A strand edge lined with serines offers hydrogen bonds, but water satisfies those groups too, and the tyrosines, prolines and aliphatic side chains around it call for nonpolar partners. Serving both kinds of surface at once is the problem posed by this site on a DUF7734 domain-containing protein from Cyanophyceae. All structures and binding outcomes here come from computation rather than experiment.

Target sequence: MRALPWPLALERYSQDHPQEVLRVEVESEGESDLVLIYRGYSSSLRRPTPPDPEAAVIPPQARFLQLERLAAPYHPERSRVLAVYRNWGELTAWLAQEGIPVTE

Starting nanobody: EVQLVESGGGLVKPGGSLRLSCAASGRTSSLKLMAWFRQAPGKEREFVSAIILPDIALYADSVKGRFTISRDNAKNSLYLQMNSLRAEDTAVYYCAASTSPRYVTNESNYDYWGQGTLVTVSS

Folding the sequences together gives this model.
Amino acid sequence: MRALPWPLALERYSQDHPQEVLRVEVESEGESDLVLIYRGYSSSLRRPTPPDPEAAVIPPQARFLQLERLAAPYHPERSRVLAVYRNWGELTAWLAQEGIPVTE
Amino acid sequence: EVQLVESGGGLVKPGGSLRLSCAASGRTSSLKLMAWFRQAPGKEREFVSAIILPDIALYADSVKGRFTISRDNAKNSLYLQMNSLRAEDTAVYYCAASTSPRYVTNESNYDYWGQGTLVTVSS
């Protein structure tokens, strides 16, 4: 498998694991965003400004801050956290274990 | 296209409850996102709650724990159960839908809108 940019690697994982929701914190252009990735789609939760409709939800220059794997269905009061990855090394190691190599 | 019709608005005392409904019709199979927005007099329309289809429920911080969003797929209906209502919840509530799940809280992401239903919370 060819290495993927990390946002696409997460979308790939979510396609293969429809029972999970990925909750990703990122930083882009000096602002943080919280993005859900579910069944292959990324959804921004915090962005107050409309982006270019053709731009990726997680831009290629976005900085990874944290990822939570949650069990679907998502329950706002009873989220079941399966795992937390708090830095790039933890993220890439996990994705490698899943067979999804990541480009830098 | 998609048509959305809200119902269930009304007058309620603080601490009370209301249940809003939104009936969706037309080409609903392409929808990926359904949401509730609200607009208080003199204010900008704001995000309240959404479902990323089929089943991811999301809430604005101001309504978490008090409002519950749900969907009946068989009836193509979206619901908002509003409990512990406060005066600040007074607004016209709009049902909205989109074929794109990309920008959940941004009203410009939504292509289809209902006409709104008024909720008034007053003593």
């Amino acid at each position: 498998m060819r290495a993927l940019p990390w946002p696409l690697a997460l979308e790939r994982y979510s396609q293969d694991h429809p029972q999970e929701v990925l909750r990703v914190e990122v930083e882009s252009e000096g602002e943080s965003d919280l993005v859900l990735i579910y069944r292959g789609y990324s959804s921004s939760l915090r962005r107050p400004t409309p982006p270019d409709p053709e731009a990726a939800v997680i831009p290629p220059q976005a900085r990874f801050l944290q990822l939570e794997r949650l069990a679907a269905p998502y329950h706002p009061e009873r989220s079941r956290v399966l795992a937390v990855y708090r830095n790039w090394g933890e993220l890439t190691a996990w994705l490698a274990q899943e067979g999804i190599p990541v480009t830098e | 296209e998609v048509q959305l019709v809200e119902s269930g608005g009304g007058l309620v005392k603080p601490g009370g409850s209301l249940r809003l409904s939104c009936a969706a019709s037309g080409r609903t199979s392409s929808l990926k996102l359904m949401a509730w927005f609200r607009q208080a007099p003199g204010k900008e329309r704001e995000f309240v709650s959404a479902i990323i289809l089929p089943d991811i429920a999301l809430y604005a911080d101001s309504v978490k724990g008090r409002f519950t969003i749900s969907r009946d797929n068989a009836k193509n209906s979206l619901y908002l159960q509003m409990n512990s209502l406060r005066a600040e919840d007074t607004a016209v509530y709009y049902c909205a839908a989109s074929t794109s799940p990309r920008y959940v809280t941004n009203e410009s992401n939504y292509d289809y809108w209902g006409q709104g239903t008024l909720v008034t919370v007053s003593s």

Numbering runs sequentially along each chain, not by an antibody scheme. At the start, the binder's CDR3 loop pairs with the target strand at Ser44, while CDR2 lies against target Tyr38 and Tyr74. Each mutant is made from the baseline, the best design so far, and compared with it.

Ile52→Asn/Val104→Asn gives a far poorer predicted binder. In the baseline, Ile52 of CDR2 only grazes target Leu36 and Ser43, whereas Val104 of CDR3 rests on target Leu45 and bonds backbone to backbone with target Ser44. The mutant cannot be placed reliably. Polar amides probably suit these leucine surfaces badly, though the two edits cannot be judged separately.

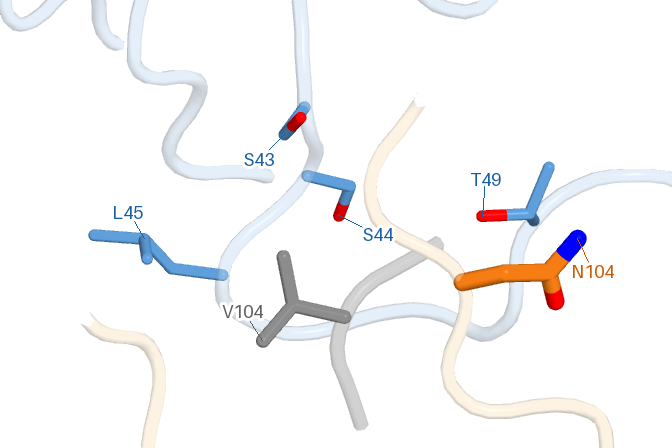
Val104→Asn, with the old side chain gray, the new one orange, and target Ser43, Ser44, Leu45 and Thr49 blue. These views use one predicted model apiece and draw its polar contacts as dashes; the discussion ignores those that don't recur across predictions.

With Arg102→Ile/Thr105→Ala, both in CDR3, the nanobody is a much poorer predicted binder. Arg102 pairs its backbone with target Ser44, hydrogen-bonds to the backbone of target Ala55 and lies against target Val57, while Thr105 skims target Leu45 and Arg47. No dependable complex emerges. A short, branched isoleucine may be a poor substitute for a long cationic chain, but losing the threonine could also matter.

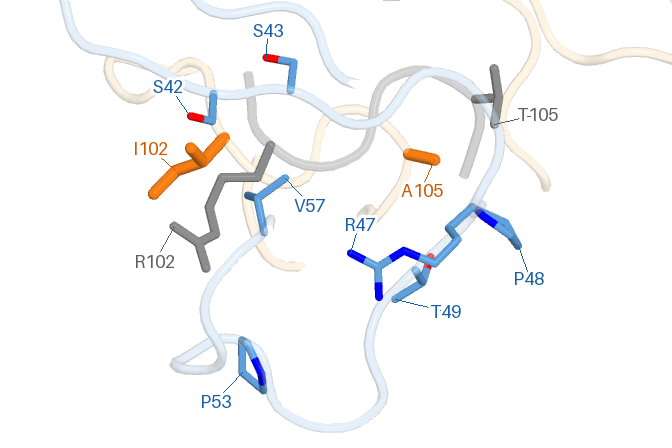
Arg102→Ile/Thr105→Ala near target Ser43, Arg47, Pro53 and Val57.

Val104→Thr alone makes a far poorer predicted binder, whose position on the target is uncertain. Threonine has nearly the shape of valine, with a hydroxyl replacing a methyl group. The likely cost is therefore polarity: a hydroxyl pressed against target Leu45 would give up water without gaining a partner.

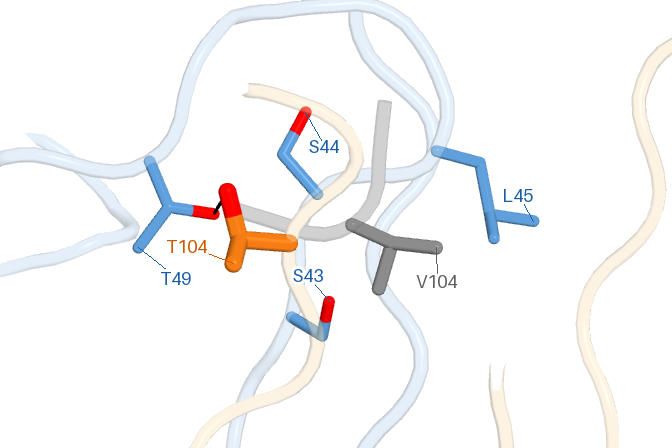
Val104→Thr beside target Ser44 and Leu45.

The mutant Ile52→Tyr/Pro101→Lys is a much poorer predicted binder. Pro101 of CDR3 sits against target Tyr41 and bonds through its backbone to target Ser43. Lysine would loosen that backbone, and tyrosine might crowd the space near target Leu36, but without a trustworthy pose both explanations are conjecture.

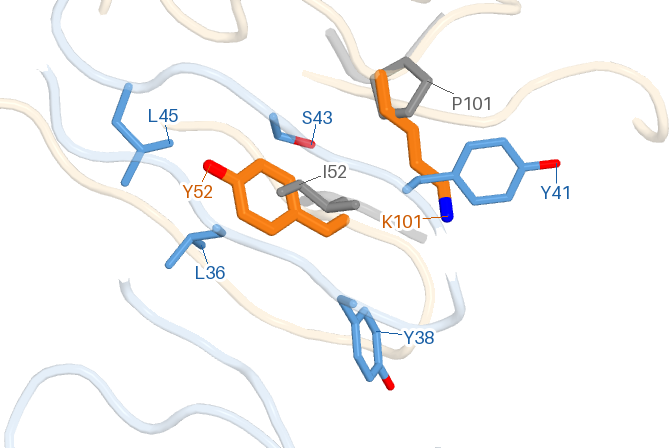
Ile52→Tyr/Pro101→Lys overlaid on the baseline pose, with target Leu36, Tyr38, Tyr41 and Ser43.

Leu58→Val/Arg102→Lys yields a better predicted binder and becomes the baseline. In CDR2, Val58 keeps leucine's contact with target Leu45 but no longer reaches target Tyr74. Lys102 retains the pairing with target Ser44 and the contact with target Val57, giving up the bond to target Ala55. Nearby, binder Thr105 now lies against target Leu45 and bonds to its backbone, and binder Asn106 meets target Pro48. Closer seating of CDR3 may explain the gain, which cannot be assigned to either edit alone.

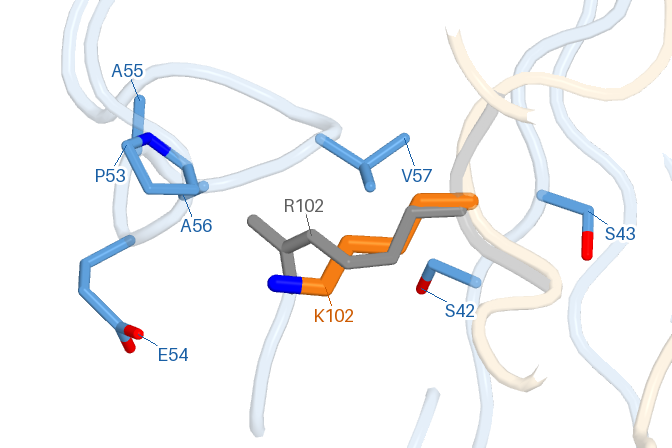
Arg102→Lys near target Ser43, Ala55 and Val57.

Lys32→Phe/Asp55→Ile produces a poorer predicted binder. Phe32 in CDR1 settles against target Tyr41, which lysine only brushed, while Ile55 in CDR2 replaces a hydrogen bond to target Tyr38 with nonpolar contact. Perhaps the added packing fails to repay the lost bond, although either edit could be responsible.

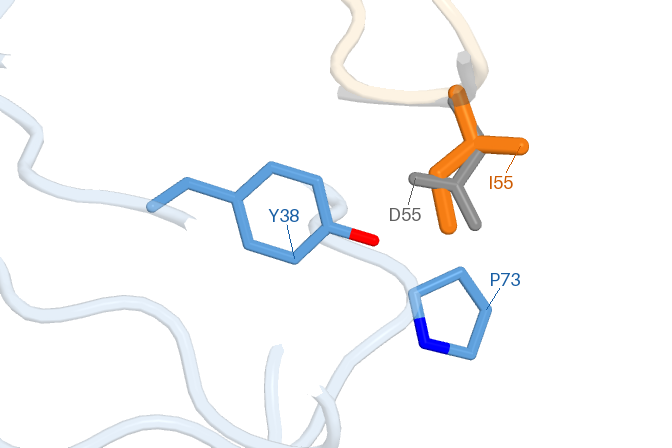
Asp55→Ile with target Tyr38 and Pro73.

After Ile56→Val in CDR2, the nanobody is about as good a predicted binder as before, and the baseline stays. Valine still touches target Tyr38 and Tyr74 but loses target Val21. In possible compensation, binder Pro54 gains contact with target Tyr38 and Arg39, and binder Asp55 pairs its backbone with that of target Tyr74.

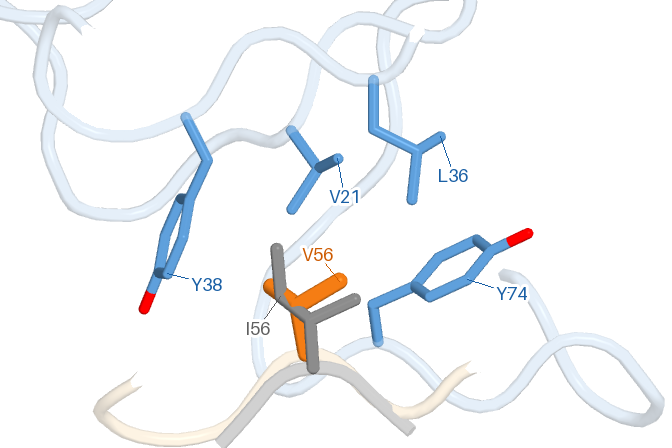
Ile56→Val among target Val21, Leu36, Tyr38 and Tyr74.

Val104→Tyr results in a far poorer predicted binder, with no credible docking arrangement. Backbone pairing with target Ser44 holds this position close to target Leu45, plausibly leaving too little room for an aromatic ring.

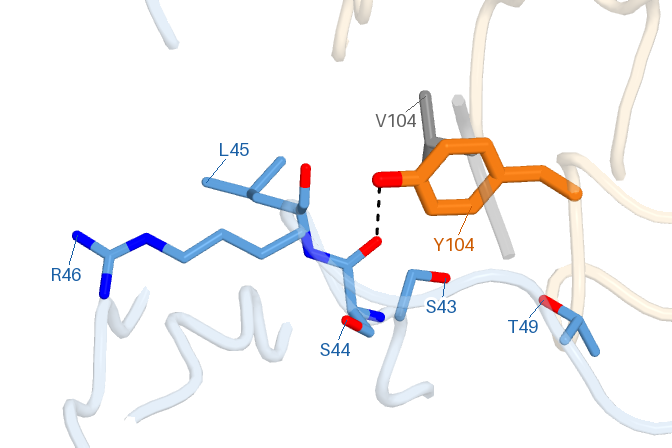
Val104→Tyr beside target Ser44, Leu45 and Arg46.

Asn106→Gln in CDR3 is neither a better nor a poorer predicted binder, and is not kept. The longer amide stays on target Pro48 and also reaches target Arg47, while binder Pro54 picks up target Tyr38. Additional contact evidently need not improve a prediction.

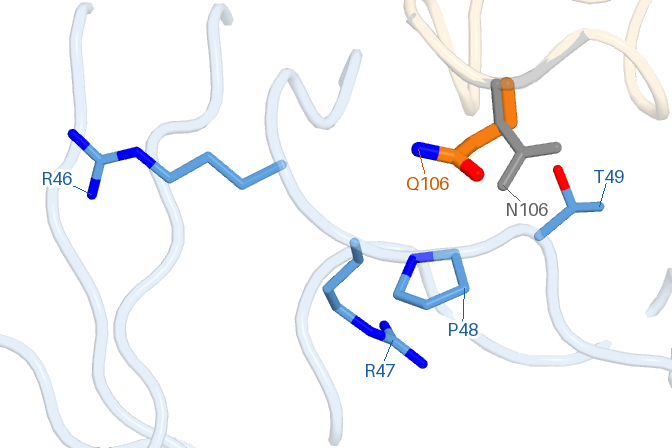
Asn106→Gln near target Arg47 and Pro48.

Ser108→Glu, further along CDR3, gives a comparable predicted binder, so serine stays. Its hydrogen bond to target Thr49 dwindles to a glancing contact with glutamate, while binder Asn106 gains a bond to the backbone of target Arg47. The serine bond appears dispensable, at least when another forms nearby.

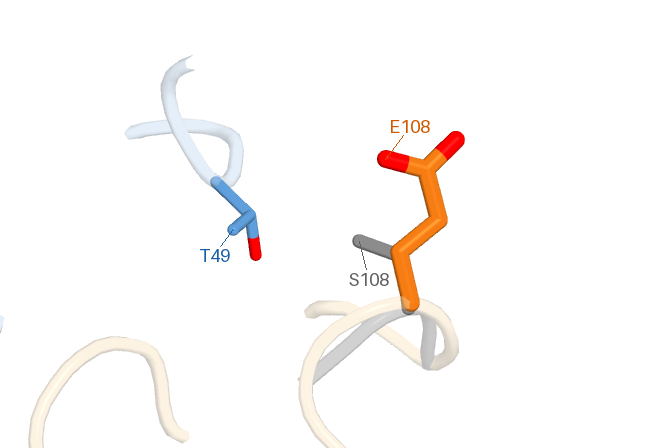
Ser108→Glu beside target Thr49.

Asn106→Ala makes a better predicted binder and is carried forward. A methyl group suffices to keep contact with target Pro48. The backbone of binder Asn109 gains a hydrogen bond to target Thr49, although binder Thr105 loses its packing against target Leu45. Alanine may fit the proline ring without the cost of stripping water from an amide.

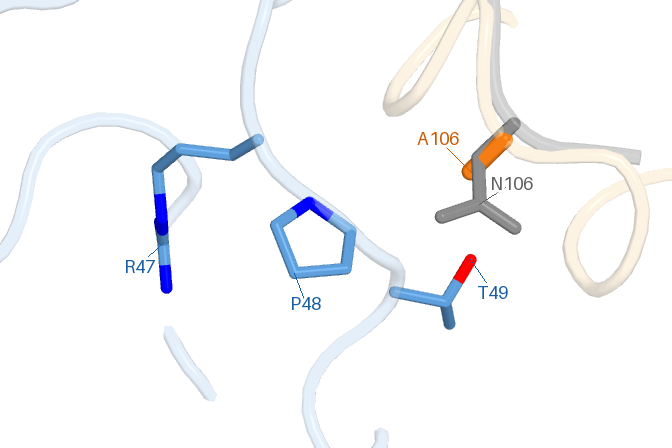
Asn106→Ala with target Arg47, Pro48 and Thr49.

Lys102→Leu/Tyr103→Asn leaves a far poorer predicted binder that cannot be positioned with confidence. In the baseline, Tyr103 of CDR3 spreads across target Ser44, Arg47, Thr49, Pro50 and Val57. Asparagine is unlikely to cover that surface, and the same mutant removes the charge of Lys102 beside target Val57, so both edits are suspect.

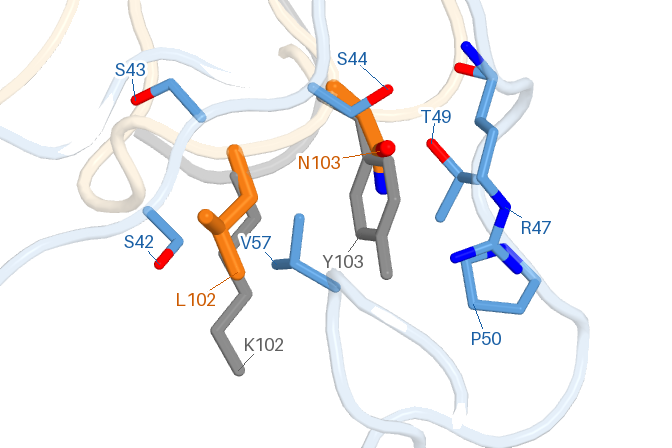
Lys102→Leu/Tyr103→Asn overlaid on the baseline pose, with target Ser44, Thr49, Pro50 and Val57.

The pair Val104→Phe/Ser108→Tyr gives a much poorer predicted binder, with no reliable pose. Rings replace the compact side chains facing target Leu45 and Thr49. Crowding at 104 would agree with the tyrosine result there, but the edit at 108 may contribute.

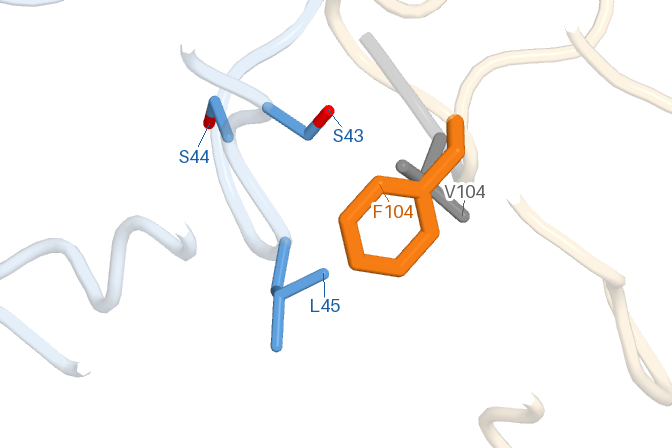
Val104→Phe overlaid on the baseline pose, with target Ser43, Ser44 and Leu45.

Tyr103→Arg on its own is a far poorer predicted binder, and its placement is unresolved. Arginine is large, yet it probably cannot reproduce the broad face that tyrosine presents to target Pro50 and Val57. It would also bring positive charge near target Arg47.

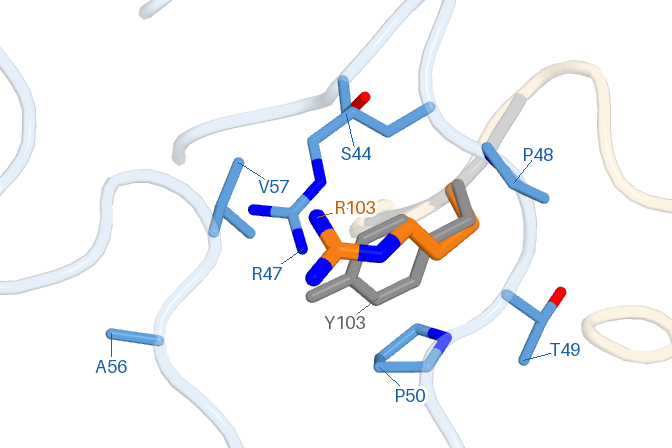
Tyr103→Arg among target Ser44, Arg47, Pro50 and Val57.

With Ala106→Met, the design becomes a much poorer predicted binder. Methionine leaves target Pro48 and only grazes target Arg47. Binder Tyr103 also loses that arginine, and binder Thr105 and Ser108 lose their bonds to target Leu45 and Thr49. The loop seems to be dislodged, though length alone cannot be the reason, since the similarly sized glutamine is tolerated.

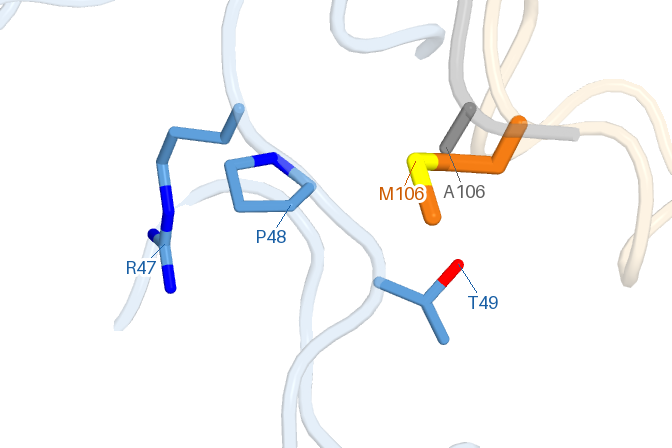
Ala106→Met near target Arg47, Pro48 and Thr49.

Ser108→Phe yields a far poorer predicted binder. The ring reaches target Pro53 in place of the bond to target Thr49, and binder Lys102 gains a bond to the backbone of target Ala55. However, binder Tyr103 parts from target Arg47, and binder Thr105 and Asn109 lose their bonds to target Leu45 and Thr49. Because glutamate gives up the serine bond without harm, this wider disturbance is the likelier cause.

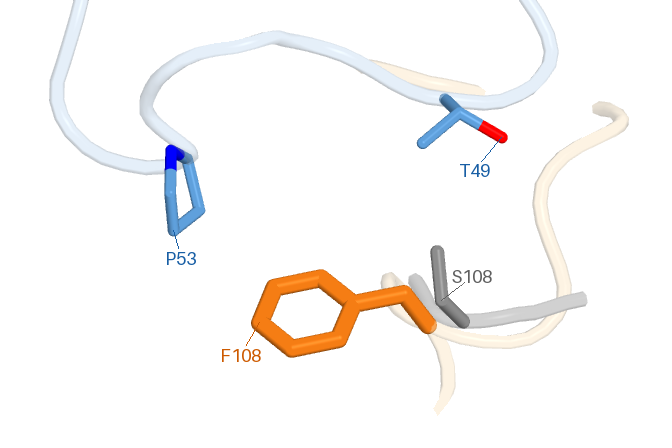
Ser108→Phe with target Thr49 and Pro53.

Ile56→Ala gives a better predicted binder and is kept. Alanine touches target Tyr38 but lets go of target Val21 and Tyr74. Around it, binder Pro54 meets target Arg39, binder Asp55 meets target Pro73, and binder Ala57 bonds backbone to backbone with target Tyr74, while binder Asn109 loses its bond to target Thr49. The small side chain may let CDR2 settle closer, to a degree that the modest trim to valine does not achieve.

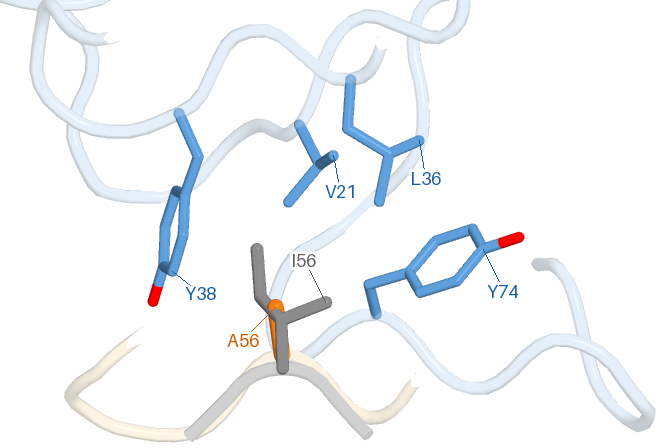
Ile56→Ala among target Val21, Leu36, Tyr38 and Tyr74.

The best design overall carries Ile56→Ala/Leu58→Val/Arg102→Lys/Asn106→Ala. It is a far better predicted binder than the start, and its interface is modelled with confidence.

Final sequence: EVQLVESGGGLVKPGGSLRLSCAASGRTSSLKLMAWFRQAPGKEREFVSAIILPDAAVYADSVKGRFTISRDNAKNSLYLQMNSLRAEDTAVYYCAASTSPKYVTAESNYDYWGQGTLVTVSS

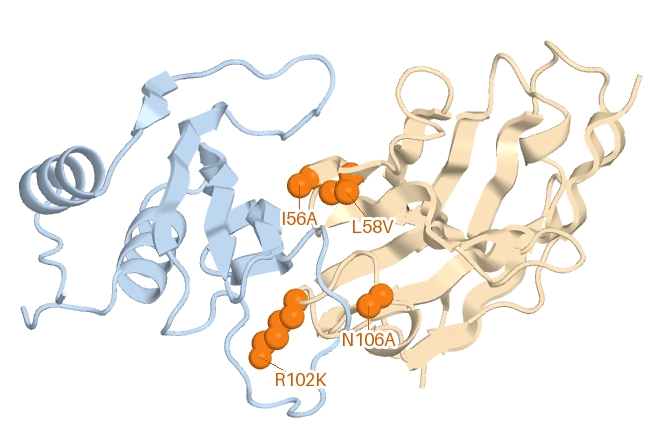
The final complex, with the target pale blue, the binder pale orange and the side chains that differ from the start as orange spheres.

Against this target, the predictions favor a CDR3 that pairs with target Ser44 through the backbones of binder residues 102 and 104. Position 104 needs a compact nonpolar side chain, valine, against target Leu45, and position 103 is best served by the broad ring of tyrosine. Alanine is preferred at 106 against target Pro48, and position 108 accepts polar serine or glutamate near target Thr49. Binder Pro101, Lys102 and Thr105 complete this stretch, although their separate contributions are untested.

In CDR2, the predictions favor alanine at 56, accompanied by Asp55 bonded to target Tyr38 and Val58 on target Leu45. They disfavor polar or aromatic side chains at 104, arginine at 103, methionine at 106 and phenylalanine at 108. The preferred binder keeps its central tyrosine and valine, with small side chains at 56 and 106 that appear to let both loops lie close to the target.